Mutations in an antibody Fv against a DUF1653 protein

The target is a DUF1653 domain-containing protein from Spirochaetales.

Target sequence: MTKDHFLYLIEIQKPLEFSYNGKIYNMTYDKKENGELVIVFGKLYEGKRYDSVGQLLNTAKIENHFFKDMLDII

Starting Fv: VH: EVQLVQSGAEVKKPGASVKVSCKASGYTFTEYPIHWVRQAPGQGLEWIGGISIEYDDTIYRRKFQGRVTMTADTSTSTVYMELSSLRSEDTAVYYCARVSYRGAEYWGQGTLVTVSS VL: DVQVTQSPSSLSASVGDRVTITCRSSQSLSPDNLLTTLSWYLHKPGKAPQLLIYEFSNRASGVPDRFSGSGSGTDFTLTISSLQPEDFATYYCMQGRMRSGTFGQGTKVEIK

The two are predicted to dock like this:
Amino acid sequence: MTKDHFLYLIEIQKPLEFSYNGKIYNMTYDKKENGELVIVFGKLYEGKRYDSVGQLLNTAKIENHFFKDMLDII
Amino acid sequence: EVQLVQSGAEVKKPGASVKVSCKASGYTFTEYPIHWVRQAPGQGLEWIGGISIEYDDTIYRRKFQGRVTMTADTSTSTVYMELSSLRSEDTAVYYCARVSYRGAEYWGQGTLVTVSS
Amino acid sequence: DVQVTQSPSSLSASVGDRVTITCRSSQSLSPDNLLTTLSWYLHKPGKAPQLLIYEFSNRASGVPDRFSGSGSGTDFTLTISSLQPEDFATYYCMQGRMRSGTFGQGTKVEIK
Repeated sequence: MTKDHFLYLIEIQKPLEFSYNGKIYNMTYDKKENGELVIVFGKLYEGKRYDSVGQLLNTAKIENHFFKDMLDII
Repeated sequence: EVQLVQSGAEVKKPGASVKVSCKASGYTFTEYPIHWVRQAPGQGLEWIGGISIEYDDTIYRRKFQGRVTMTADTSTSTVYMELSSLRSEDTAVYYCARVSYRGAEYWGQGTLVTVSS
Repeated sequence: DVQVTQSPSSLSASVGDRVTITCRSSQSLSPDNLLTTLSWYLHKPGKAPQLLIYEFSNRASGVPDRFSGSGSGTDFTLTISSLQPEDFATYYCMQGRMRSGTFGQGTKVEIK
């Protein structure tokens, strides 16, 4: 998936689900009280909240790989 | 090379509609949204809206809501913008642009639409 | 809708001058919010607009390094460090990304 496709999915708040090494990861959405976007990402049922797309891409990891470096395999 | 080629100039009367085409080549047509931007004489650039072909998703600036329709034909790699209920203030050059996370890097040549009685 | 306002509306400058154009957004833009951003465009009569700066400060492909973008929050700046003859144009800031867009009113840069 290209970075453009990934950012577009987030902009329209479309859920994402994929498998890596036999584990299911998903991305869903929530909102802060001020209406700003929250992204919930991680292993299925173990999702962590990210307060921005930038926080997600710069800090989220899958098995010691930064998620931003894995977009082309999902 | 990425190219966006627009249809030719149009002259319309008030109350009519115009449909401007934007034919894309040099890339996978469905991967990037197309935006439409206009410039009226003596005015700045004005964003009209955009279409994502892949997600069948359109967004229009509120000013144009109800008067503009954007469609795509994947068999010809062509986007269309139709503007209805034309007024003299709709006289402008209309541009299509391919948009990515880097912004609008590729633009059509522009289409002059003149609305006059 | 987010509004963006440019200053000045026009300016006269000579080749070699440092030119600064400002853009103010009605809402604060976070660098961490990749779903919207601020960009800068150049427009000359009879030509399509040209992207100069994306994501606040990144130069687009082929854009000379005399162009730079800066700013945060609500206040943003385009700087041309040494104006060249080909830089006389109208400049626009734009807030938005793939599903939104709002242009500033433009700043015309004219030769003195």

All structures and binding effects here are computed predictions, not measurements.

The first trial changes H:D57, which hydrogen-bonds to target Y8 (numbering is sequential in each chain; H: and L: mark the Fv's heavy and light chains, and target residues have no prefix). Is the binder improved by H:D57N in CDR-H2? It appears not; predicted binding worsens. The variant cannot be placed reliably, but a carboxylate may accept the tyrosine's hydrogen bond better than a neutral amide. The start remains the parent sequence, which only an improvement replaces.

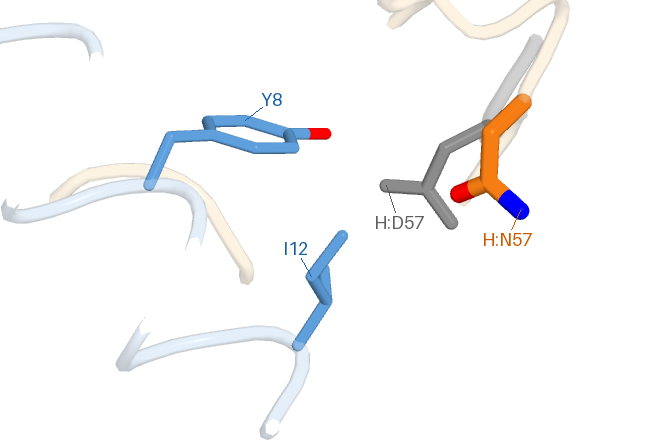
H:D57N overlaid on the parent's pose near Y8 and I12, with the old side chain gray, the new one orange and target residues blue. Throughout, dashed lines are the polar contacts of just the one model drawn; the text follows the consensus of the predictions, so the two can differ.

In the same loop, H:E54 hydrogen-bonds to target H5. Does H:E54T raise, lower or preserve binding? It raises predicted binding and joins the parent sequence. The threonine rests against H5, suggesting that packing on this ring is worth more than a hydrogen bond from a flexible glutamate.

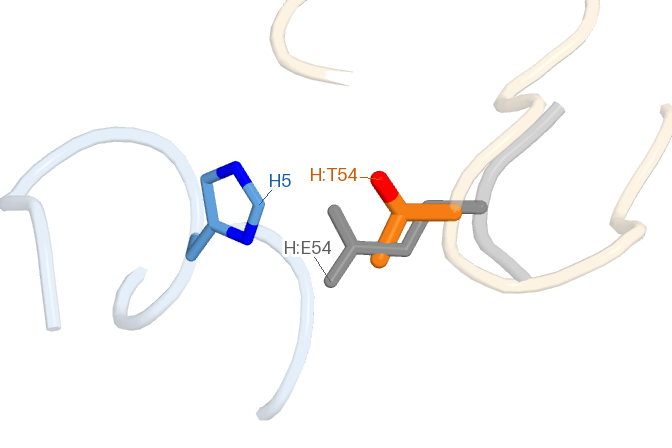
H:E54T beside target H5.

H:Y101 in CDR-H3 lies against target K3, D4 and L7, with a backbone hydrogen bond to D4. Does H:Y101K improve binding? No, predicted binding is far worse, and no dependable pose emerges. Lysine lacks the ring's broad packing surface and may be repelled by K3.

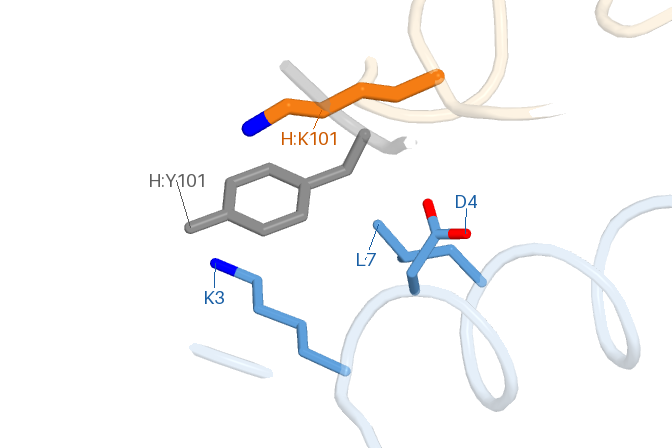
H:Y101K with target K3, D4 and L7.

H:Y55 hydrogen-bonds to target H5 and touches Y8, L9 and I12; L:L34 meets L7, V53 and G54; and L:R99 lies along Y8, E11 and I12. Do H:Y55D, L:L34V and L:R99L together tend to improve or spoil binding? They are predicted to spoil it badly, leaving the new contacts uncertain. All three shorten a contacting side chain, but this trial cannot divide the blame.

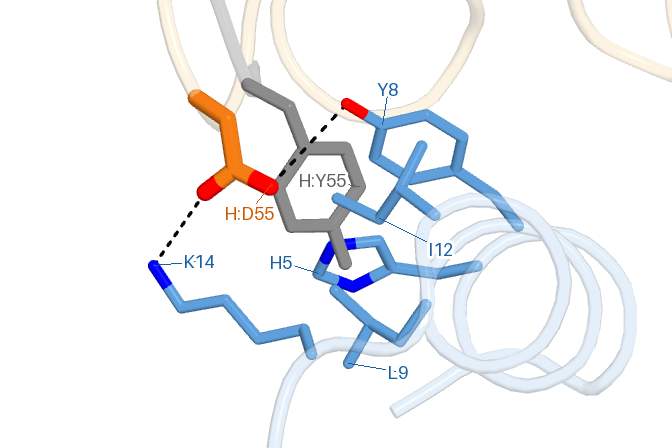
H:Y55D, one of the combined mutations, with target H5, Y8, L9, I12 and K14.

L:L35 in CDR-L1 nestles among target L7, I10 and V53. After L:L35W, how well does the Fv bind? Less well than before, the prediction says. The indole's position is unresolved, but it may be too bulky for an aliphatic patch that accommodates leucine.

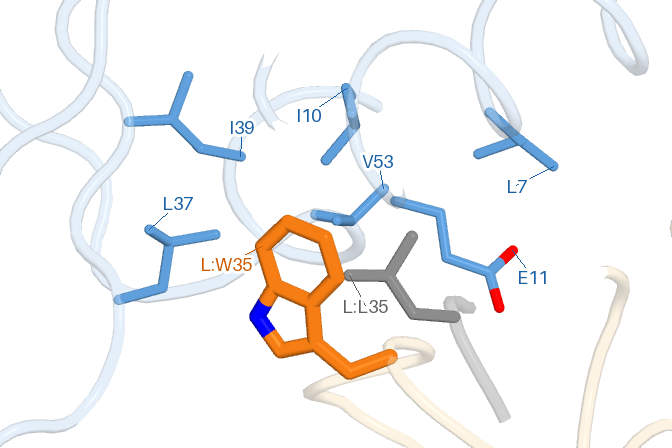
L:L35W with target L7, I10, E11, L37, I39 and V53.

L:R99 in CDR-L3 contacts Y8, E11 and I12 on the target's first helix. Is the binder improved by L:R99S? It appears not; computed binding worsens sharply. There is no trustworthy pose, but serine is probably too short to span these residues, and it offers no positive charge to E11.

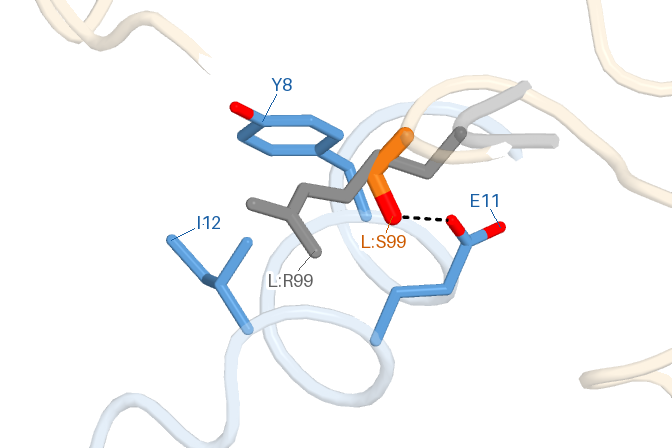
L:R99S with target Y8, E11 and I12.

H:E31 in CDR-H1 makes a backbone hydrogen bond to target H5. Does H:E31L raise, lower or preserve binding? It lowers predicted binding. The leucine finds no lasting contact, and H:Y55 loses touch with I12. Since the lost bond involves backbone, the side chain may act indirectly, through how the loop sits.

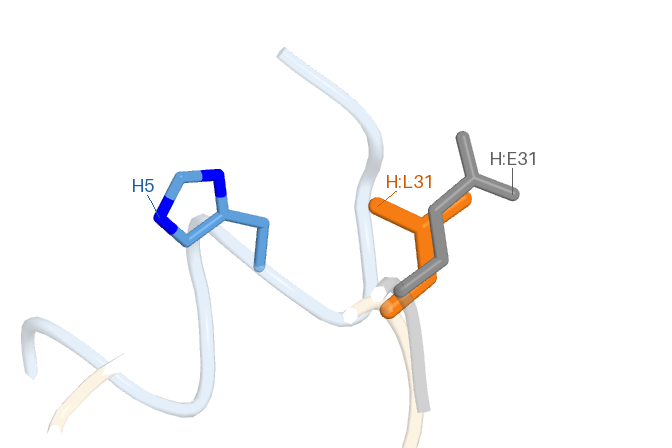
H:E31L near target H5.

L:L34 in CDR-L1 covers target L7, V53 and G54. Does L:L34K improve binding? No, it makes modelled binding much worse, with no reliable placement. A likely cause is the cost of pressing a charged amine against a nonpolar surface.

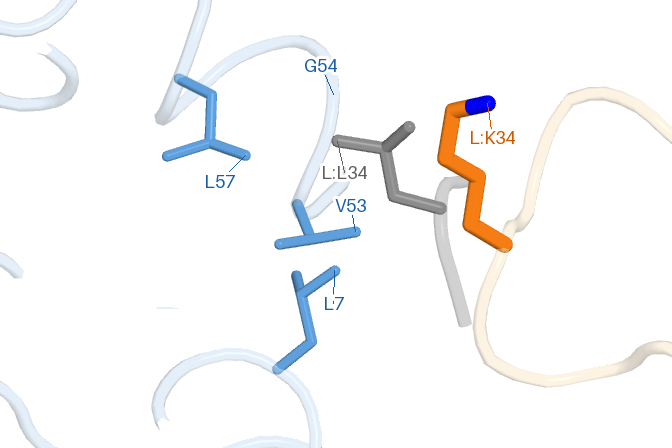
L:L34K with target L7, V53, G54 and L57.

H:Y55 in CDR-H2 bonds to target H5 while leaning on Y8, L9 and I12. Does H:Y55D alone tend to improve or spoil binding? It is predicted to spoil it severely, even without the light-chain mutations. The resulting contacts are unclear, but a small, charged aspartate is presumably a poor cover for this hydrophobic stretch of helix.

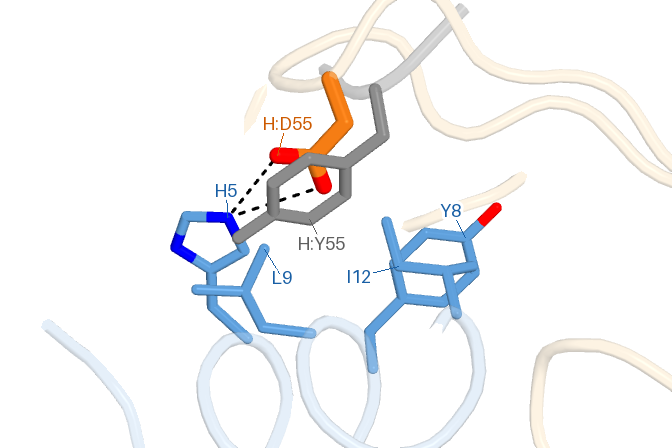
H:Y55D with target H5, Y8, L9 and I12.

After L:R99L alone, which replaces the arginine against target Y8, E11 and I12, how well does the Fv bind? Far less well, by prediction, so this mutation also does heavy damage by itself. No pose is convincing, but the result suggests that hydrophobic bulk cannot replace arginine's reach and charge.

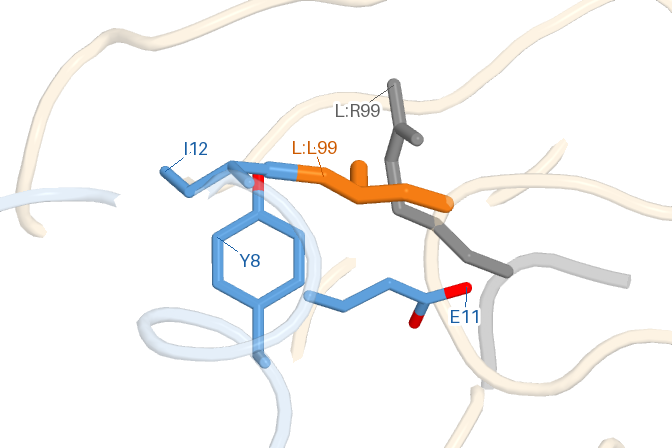
L:R99L with target Y8, E11 and I12.

L:D32 in CDR-L1 shares a backbone-to-backbone hydrogen bond with target G54. Is the binder improved by L:D32H? It appears not; predicted binding worsens. Histidine keeps that bond and adds a backbone hydrogen bond to target S52, while H:Y55 loses its contact with I12. The local contacts do not explain the decline, though aspartate's charge may suit the start of the helix at V53.

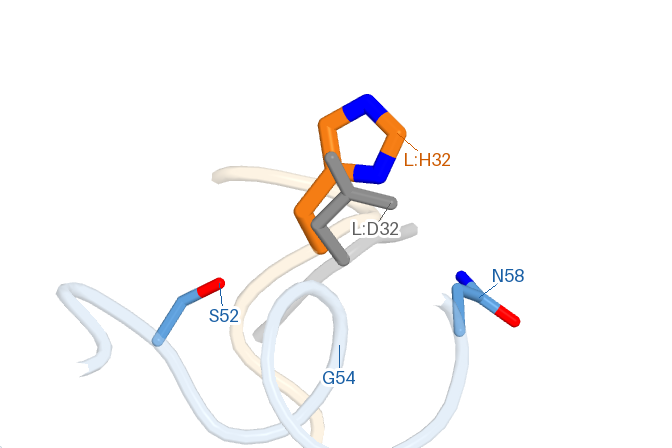
L:D32H with target S52, G54 and N58.

L:R99M puts a long, unbranched side chain where arginine meets target Y8, E11 and I12. Does it raise, lower or preserve binding? It greatly lowers computed binding, and the pose is uncertain. Length without charge seems insufficient beside E11.

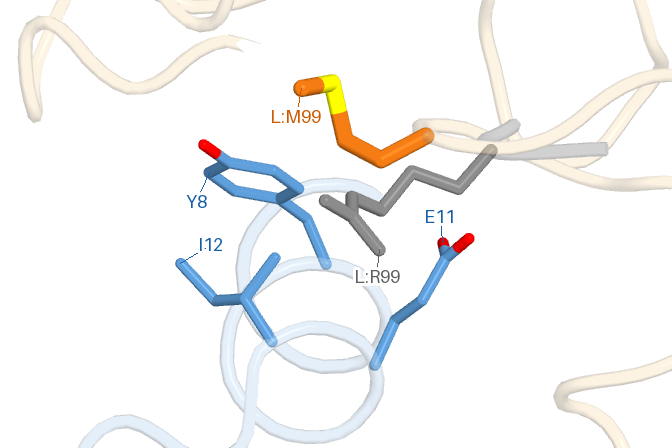
L:R99M with target Y8, E11 and I12.

L:R99K exchanges one positive residue for another against the same Y8, E11 and I12. Does it improve binding? No, predicted binding is worse, though the drop is smaller than with serine, leucine or methionine. With no reliable pose, the inference is that charge helps and that arginine's flat guanidinium group adds something lysine lacks.

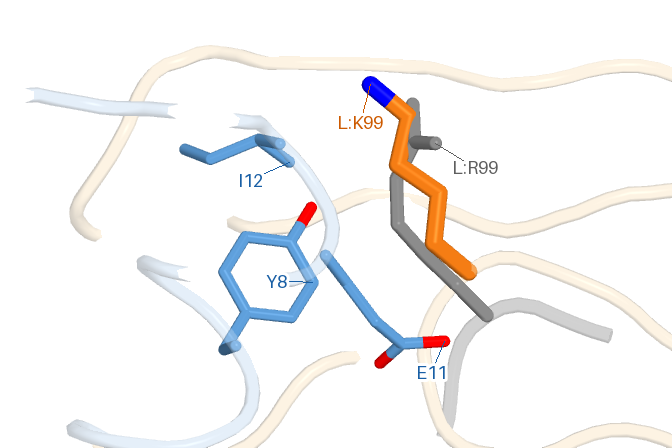
L:R99K with target Y8, E11 and I12.

Next door, L:M98 sits against target D4, L7 and Y8. Does L:M98L tend to improve or spoil binding? It is predicted to improve it greatly, and it enters the parent sequence. Leucine touches the same residues. Elsewhere, H:Y32 now meets D4, and H:Y55 gains a hydrogen bond to the backbone of H5 while losing contact with L9. The branched, less flexible leucine may seat the helix better against both chains.

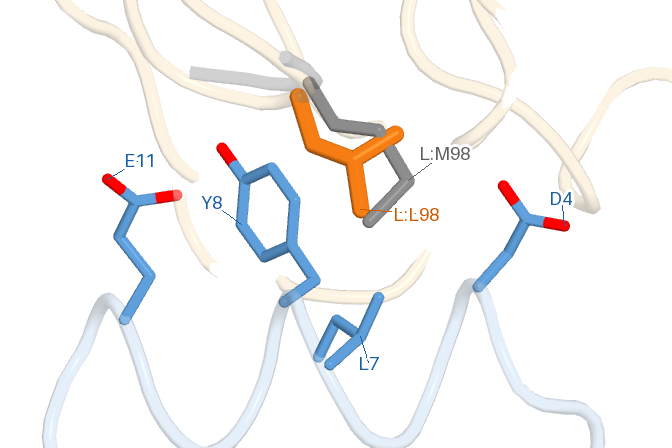
L:M98L with target D4, L7, Y8 and E11.

H:E31 has its backbone hydrogen bond to target H5, H:T54 rests on that histidine, and L:G101 in CDR-L3 has no consistent target contact. After H:E31D, H:T54Y and L:G101A together, how well does the Fv bind? Better than before, by prediction, and all three are kept. H:D31 retains the backbone bond, H:Y54 lies against H5, and L:A101 still makes no lasting contact. H:Y55 regains L9 and gives up a hydrogen bond to H5, keeping the one to its backbone. Aromatic packing on histidine could help, but no single mutation can be credited.

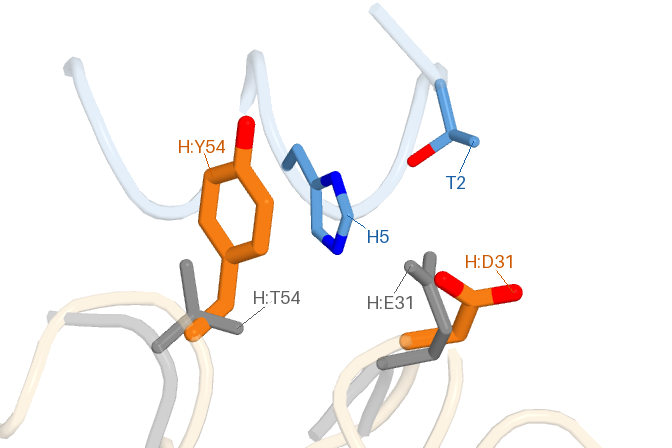
H:E31D and H:T54Y with target T2 and H5.

The best design carries H:E31D, H:E54Y, L:M98L and L:G101A. Its interface is modelled with confidence, and it is predicted to bind far better than the start.

Final Fv: VH: EVQLVQSGAEVKKPGASVKVSCKASGYTFTDYPIHWVRQAPGQGLEWIGGISIYYDDTIYRRKFQGRVTMTADTSTSTVYMELSSLRSEDTAVYYCARVSYRGAEYWGQGTLVTVSS VL: DVQVTQSPSSLSASVGDRVTITCRSSQSLSPDNLLTTLSWYLHKPGKAPQLLIYEFSNRASGVPDRFSGSGSGTDFTLTISSLQPEDFATYYCMQGRLRSATFGQGTKVEIK

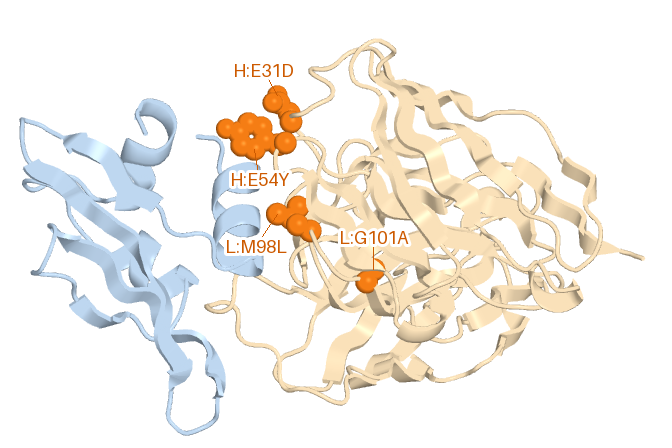
The final complex, with the target pale blue, the binder pale orange and side chains that differ from the start as orange spheres.

The predictions favor a binder that covers the target's first helix, from K3 to I12, and the neighboring patch at V53 and G54. On the heavy chain, they favor tyrosines at H:55 and H:101, aspartate at H:57 facing Y8, an uncharged residue at H:54 against H5, and an acidic residue over leucine at H:31. On the light chain, they favor leucines at L:34, L:35 and L:98, aspartate at L:32, and arginine at L:99 beside E11. They disfavor charged replacements for H:Y55, H:Y101 or L:L34, tryptophan's bulk at L:35, and every tested substitute for L:R99, especially the neutral ones.